# A nanobody against a VOC domain-containing protein

The target is a VOC domain-containing protein, or possibly one domain of it: MSLISVEKTITIALSVSDRHASADWYTSMLGFELLYHADEAGWSEVATNTDGVTIGFGEHTKPVPGNSVPVFGIADIEDARSKLEGAGVKFDGPTDVVEGMVKTATFYDPDGNALMLAEDLTGGQ

The starting binder is a nanobody of 116 residues: QVQLVESGGGLVQPGGRLRLSCAASGFTFRLYVLQWYRQSPGTERELVAAIGRLSFLTDYGDSVKGRFTISRDNAKTTVYLEMNSLKPEDTATYYCSAVLSPSRYWGRGTQVTVSS

Numbering runs sequentially along each chain and follows no antibody scheme. All structures here are computed, and the effect of each swap is inferred from how a model rates the interface, with nothing measured.

## The site

The nanobody lies across several target strands and their neighboring loops. Its CDR1 meets the target's Glu7, Thr9, Leu35 and Tyr36. CDR2 reaches a largely hydrophobic surface that includes the target's Tyr36, Trp43, Met101 and Val102, and extends to the C-terminal tail at Thr122. CDR3 follows the target's polar loop from Thr48 to Gly52.

Each variant is made from the running best, initially the starting design, and compared with it.

## Leu100Met

Leu100Met leaves computed binding about where it was. In CDR3, leucine rests against the target's Gly52, and the longer, more flexible methionine keeps that contact while also reaching the target's Thr9. The extra reach brings no evident benefit, so leucine stays.

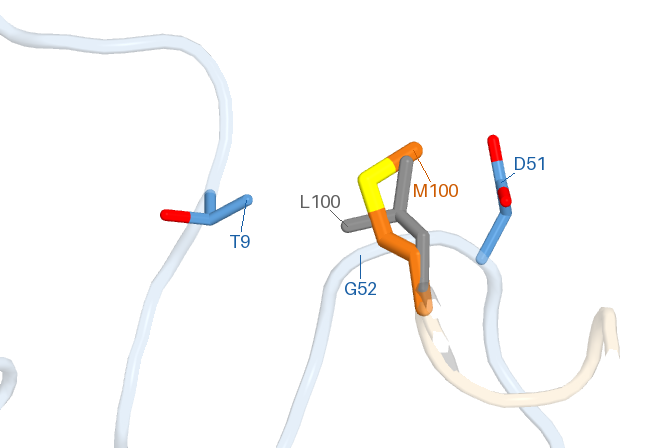
Close-up of Leu100Met with the target's Thr9, Asp51 and Gly52, showing the old side chain in gray, the new one in orange and target residues in blue. Dashes in these pictures mark polar contacts in a single prediction; the description keeps to bonds found in a majority of the models.

## Thr58Val

Thr58Val is predicted to be harmless, with no gain either. This CDR2 threonine only grazes the target's His37 and Ala38. Valine, similar in shape but lacking the hydroxyl, grazes them and Asp39, while the binder's Ala50 picks up the target's Tyr36. The hydroxyl appears dispensable, but the swap is not kept.

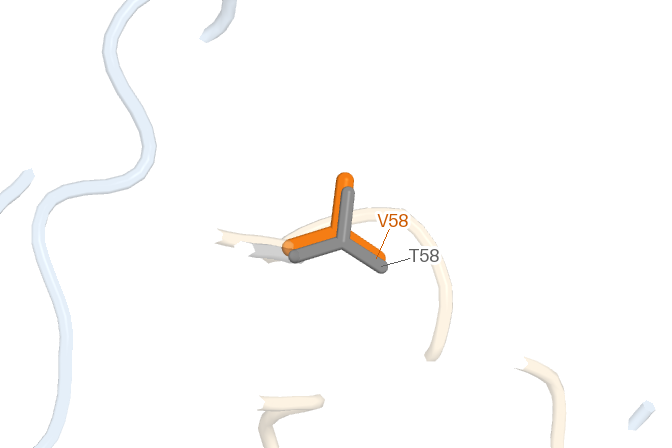
Close-up of Thr58Val, with no target residue near enough to be drawn.

## Leu31Pro

Leu31Pro is predicted to weaken binding. Leucine in CDR1 lies against the target's Glu7 and Thr9, whereas proline just brushes Thr9. The binder's framework residue Asn74 also loses its backbone hydrogen bond to the target's Gly124. Proline restricts the backbone and has no amide hydrogen, so it may disturb the loop and shift how the nanobody sits. Leucine is retained.

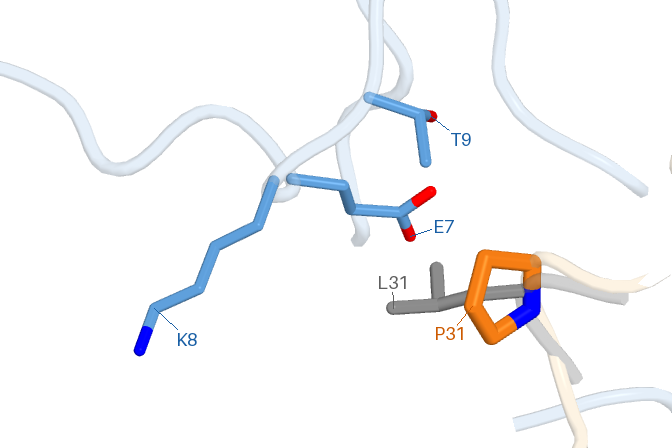
Close-up of Leu31Pro with the target's Glu7, Lys8 and Thr9.

## Thr58Ser

With Thr58Ser, computed binding holds steady. Serine skims the target's His37 and Ala38 as threonine does. Removing the methyl group matters as little as replacing the hydroxyl, which suggests a peripheral position. The running best is unchanged.

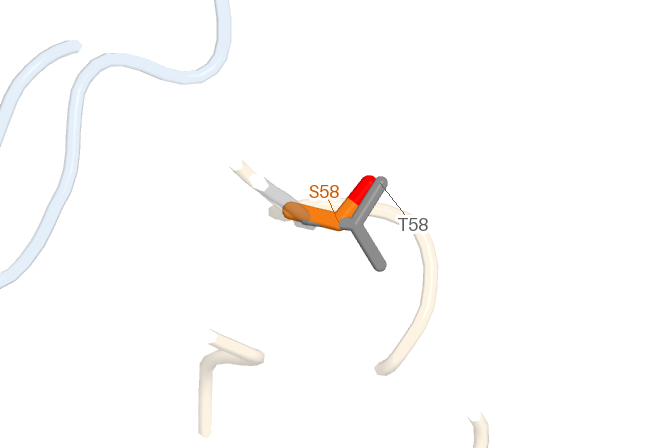
Close-up of Thr58Ser, where no target residue is close enough to show.

## Ser55Thr, Val99Leu and Ser101Leu

Together, Ser55Thr, Val99Leu and Ser101Leu give a large predicted loss. The model can no longer place the nanobody reliably, so only the old contacts can guide us. The binder's Ser55 touches the target's Thr122, and its Val99 sits against the target's Leu35. Its Ser101 lies against the target's Ala47 and hydrogen-bonds to the backbone of Thr48, Gly52 and Val53.

Leucine at 101 has no hydroxyl to offer that backbone and may be too bulky. This is a plausible cause, but any of the three swaps could contribute, and all are dropped.

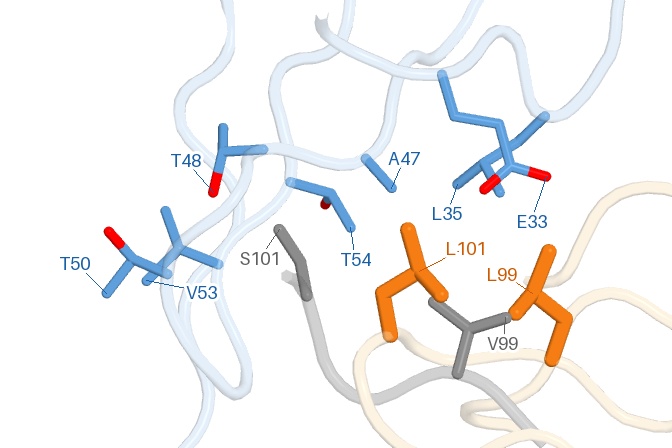
Close-up of Ser101Leu and Val99Leu with the target's Glu33, Leu35, Ala47, Thr48, Thr50, Val53 and Thr54.

## Leu31Gln

Leu31Gln scores level with the running best and is not adopted. Glutamine keeps leucine's contact with the target's Thr9 but lets go of Glu7. A polar side chain is therefore tolerated, and proline's predicted loss probably reflects its backbone constraint or its weaker touch on Thr9 more than the missing Glu7 contact.

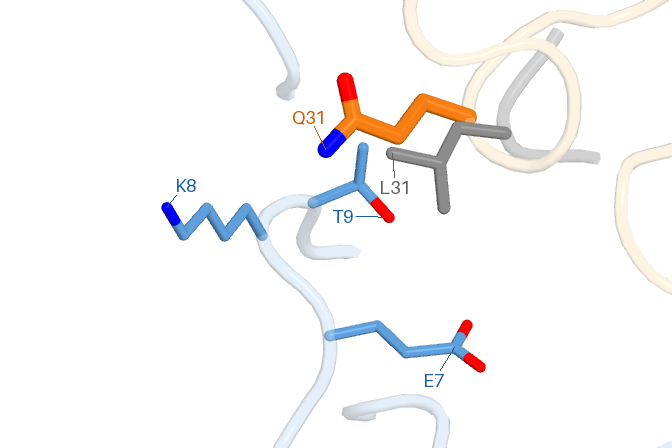
Close-up of Leu31Gln beside the target's Glu7, Lys8 and Thr9.

## Ser103Tyr

Ser103Tyr makes no appreciable difference to predicted binding. Serine in CDR3 hardly reaches the target's Asp51, while tyrosine leans on it and forms a hydrogen bond. Meanwhile, the binder's Leu100 loses the target's Gly52. These changes may cancel, or the new bond may be worth little in competition with water. Serine stays.

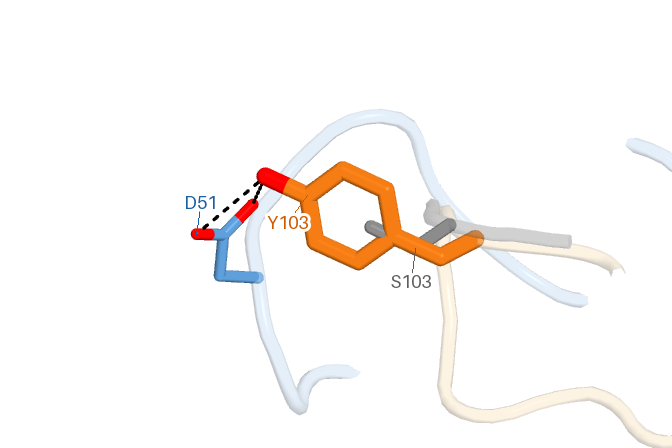
Close-up of Ser103Tyr with the target's Asp51.

## Leu54Phe

Leu54Phe is predicted to strengthen binding and becomes the running best. Leucine in CDR2 contacts the target's Val102 and Asp120, and phenylalanine keeps both while adding Ala118. The broad aromatic ring probably covers this partly hydrophobic patch more fully. Next door, the binder's Arg53 gains a hydrogen bond to the target's Thr9 and gives up its salt bridge with Glu45, so the effect may extend beyond the ring.

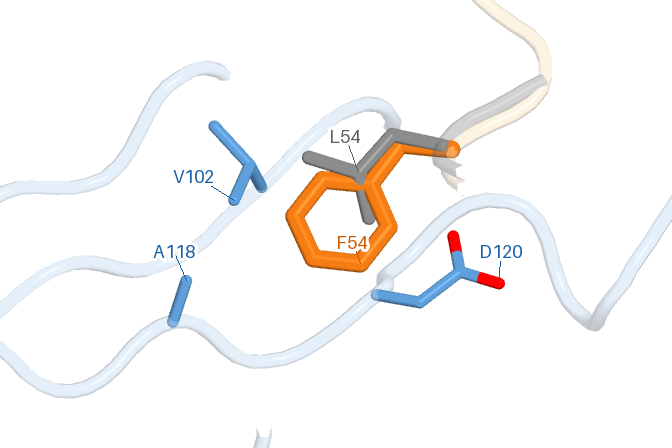
Close-up of Leu54Phe with the target's Val102, Ala118 and Asp120.

## Pro102Gly

Pro102Gly is neutral for computed binding. Proline in CDR3 rests along the target's Asn49, Thr50 and Asp51, whereas glycine makes a backbone hydrogen bond to Asp51. The binder's Ser101 and Ser103 also engage Asp51, but Ser101 loses its contact with the target's Ala47 and its backbone bond with Gly52. The loop seems to trade one arrangement for a comparable one, and proline remains.

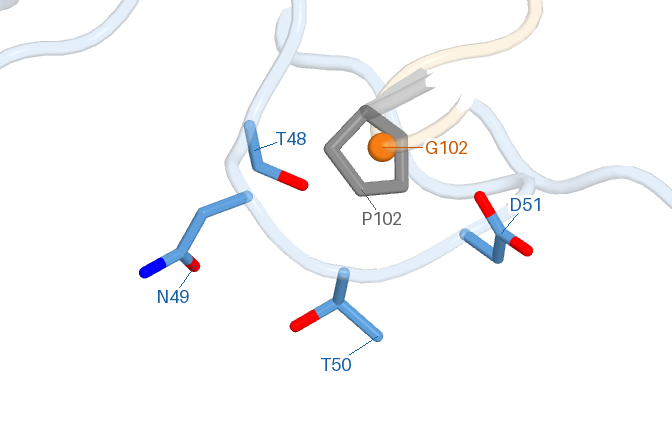
Close-up of Pro102Gly with the target's Thr48, Asn49, Thr50 and Asp51.

## Ser55Glu

Computed binding falls sharply with Ser55Glu, which is discarded. Serine sits against the target's Thr122, but with glutamate the model finds no dependable docking position. A long, charged side chain may fit poorly beside the tail, and the target's nearby Asp120 could repel it, though there are no new contacts to confirm either idea.

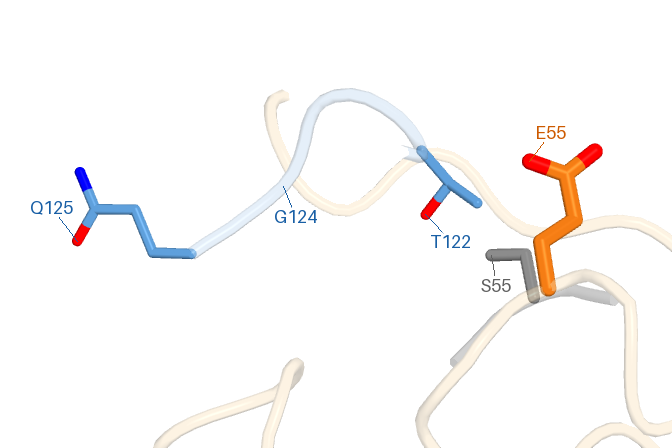
Close-up of Ser55Glu with the target's Thr122, Gly124 and Gln125.

## Phe54Leu, Ser55Arg and Pro102Gly

The combination of Phe54Leu, Ser55Arg and Pro102Gly scores far below the running best in the prediction. Leucine at 54 gives up the target's Ala118. Arginine at 55 still touches the target's Thr122 and hydrogen-bonds to the backbone there and at Gln125. Glycine at 102 bonds to the target's Thr48 and Asp51, while the binder's Ser101 loses the target's Ala47 and Thr48, and its Leu31 loses Glu7.

Undoing Phe54 probably costs something, and Pro102Gly was neutral alone. Arginine may add to the loss despite its new hydrogen bonds, but it is not tested separately. None of these swaps is kept.

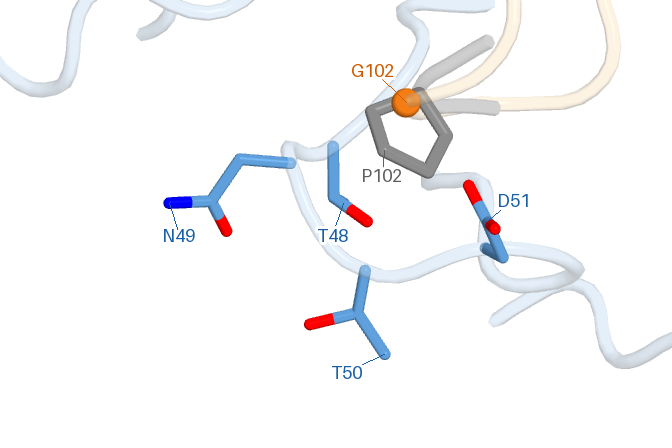
Close-up of Pro102Gly in this variant, with the target's Thr48, Asn49, Thr50 and Asp51.

## Ser55Pro

Ser55Pro brings a predicted gain and joins Phe54 in the running best. Where serine touches only the target's Thr122, proline also meets Gly124 and Gln125. The binder's Phe54 now reaches the target's Glu119, and its Ala50 meets Tyr36.

A compact ring may suit the tail while holding CDR2 in a useful shape. That reading fits the predicted losses in the variants carrying glutamate or arginine. The threonine variant cannot be interpreted separately from its CDR3 swaps.

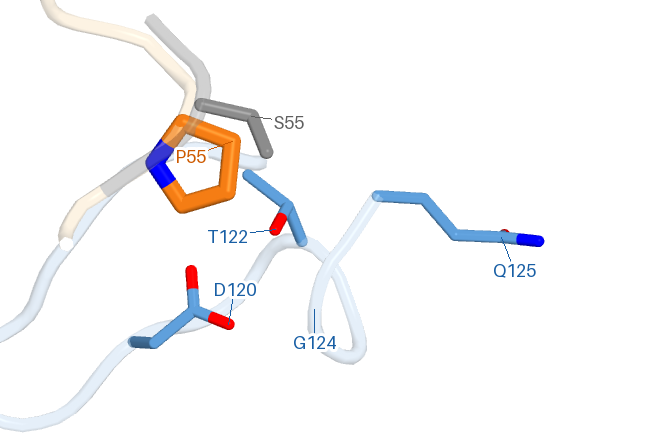
Close-up of Ser55Pro with the target's Asp120, Thr122, Gly124 and Gln125.

## Ser103Thr

Ser103Thr has essentially no predicted effect. Neither serine nor threonine keeps a lasting contact with the target in this setting, so the added methyl group seems to have nothing to act on. The swap is not carried forward.

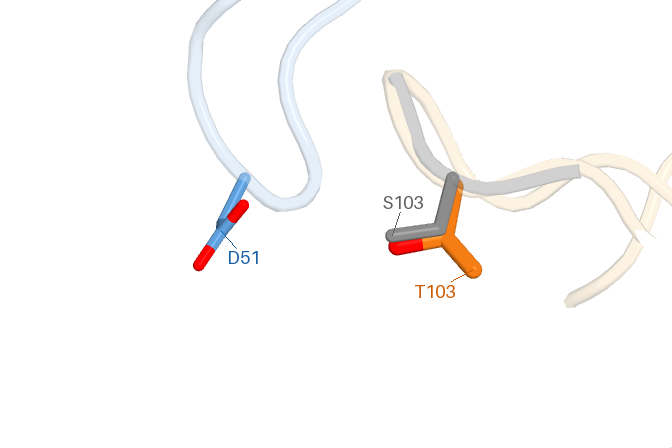
Close-up of Ser103Thr with the target's Asp51.

## Arg53Ser

Arg53Ser is predicted to be very harmful. In the running best, this CDR2 arginine forms a salt bridge with the target's Glu7 and a hydrogen bond to Thr9. Serine has neither the reach nor the charge, and the modelled complex becomes uncertain. Arginine, which stays, appears to anchor the binder among the target's acidic and hydroxyl-bearing residues.

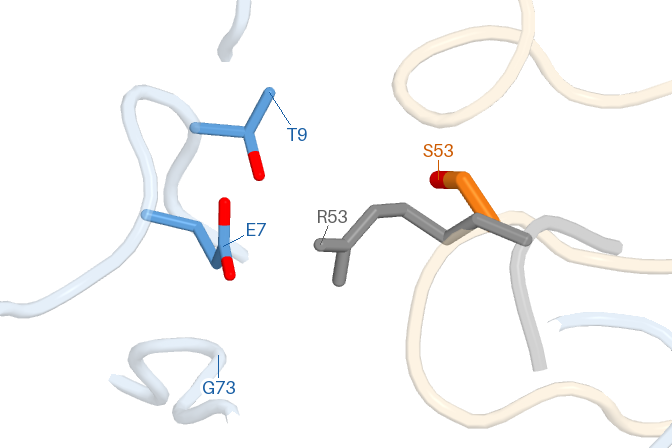
Close-up of Arg53Ser with the target's Glu7, Thr9 and Gly73.

## Leu31Glu, Pro102His and Ser103Thr

Computed binding goes up with Leu31Glu, Pro102His and Ser103Thr, and all three are kept. Glutamate at 31 retains the target's Thr9 but not Glu7. Histidine at 102 keeps proline's contact with the target's Asn49 and bonds to Asp51 through its backbone. Threonine at 103 now bonds to Asp51 through both backbone and side chain.

Elsewhere, the binder's Arg53 regains its salt bridge with the target's Glu45, its Val33 meets Leu35, and its Leu100 meets Asp51. In exchange, the binder's Arg30 loses its salt bridge with the target's Glu7, and its Ser101 loses Ala47 and Thr48.

No single swap can take the credit. Ser103Thr was neutral alone, and Pro102Gly produced similar bonds to Asp51 without a predicted gain, so those bonds are not a full explanation.

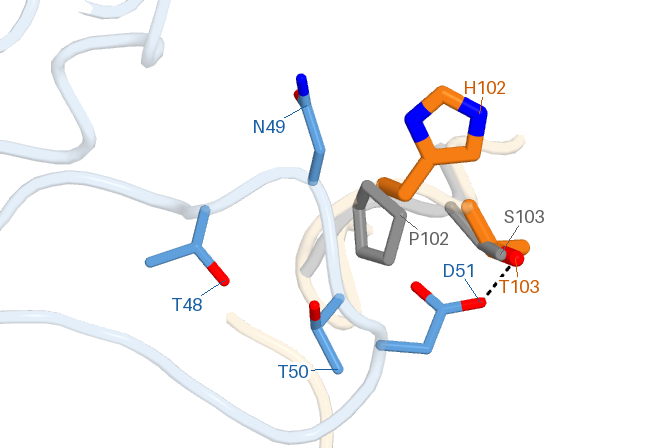
Close-up of Pro102His and Ser103Thr with the target's Thr48, Asn49, Thr50 and Asp51.

## The final design

The best design overall carries Leu31Glu, Leu54Phe, Ser55Pro, Pro102His and Ser103Thr. Its predicted binding is far above that of the start, and its interface is modelled with confidence.

Its sequence is: QVQLVESGGGLVQPGGRLRLSCAASGFTFREYVLQWYRQSPGTERELVAAIGRFPFLTDYGDSVKGRFTISRDNAKTTVYLEMNSLKPEDTATYYCSAVLSHTRYWGRGTQVTVSS

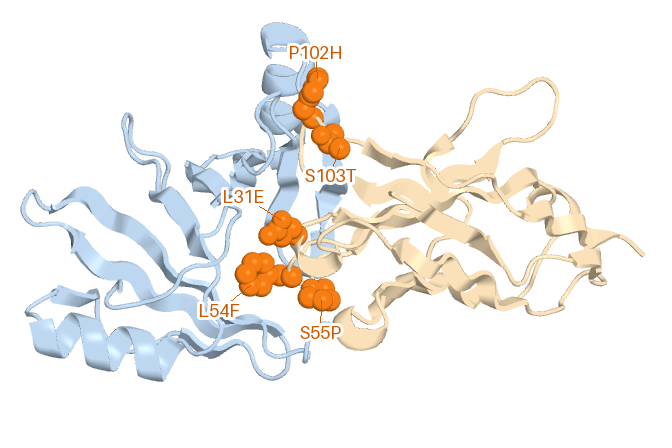
The whole final complex, with the target in pale blue, the binder in pale orange and the side chains that differ from the start as orange spheres.

## What this target wants from a binder

The clearest predicted preferences lie in CDR2. The predictions favor a long, positive arginine at 53 for the target's Thr9, Thr11 and Glu45, an aromatic ring at 54 against its Val102 and Ala118, and a compact proline at 55 beside its tail. The binder's Val33, Phe56, Leu57 and Asp59 also contact the surface around the target's Tyr36, Trp43 and Met101, though none was varied.

In CDR3, the favored design offers hydrogen bonds from positions 101 to 103 to the target's loop around Asp51. It keeps a small serine at 101, valine at 99 against the target's Leu35, and the untested Arg104 paired with the target's Glu33. Binder positions 58, 100 and 103 tolerate the swaps tried, and position 31 accepts a polar side chain that still reaches the target's Thr9.

The predictions argue against proline at 31, serine at 53 and glutamate at 55. With less certainty, because these were tried only in combinations, they also discourage arginine or threonine at 55 and leucine at 99 or 101.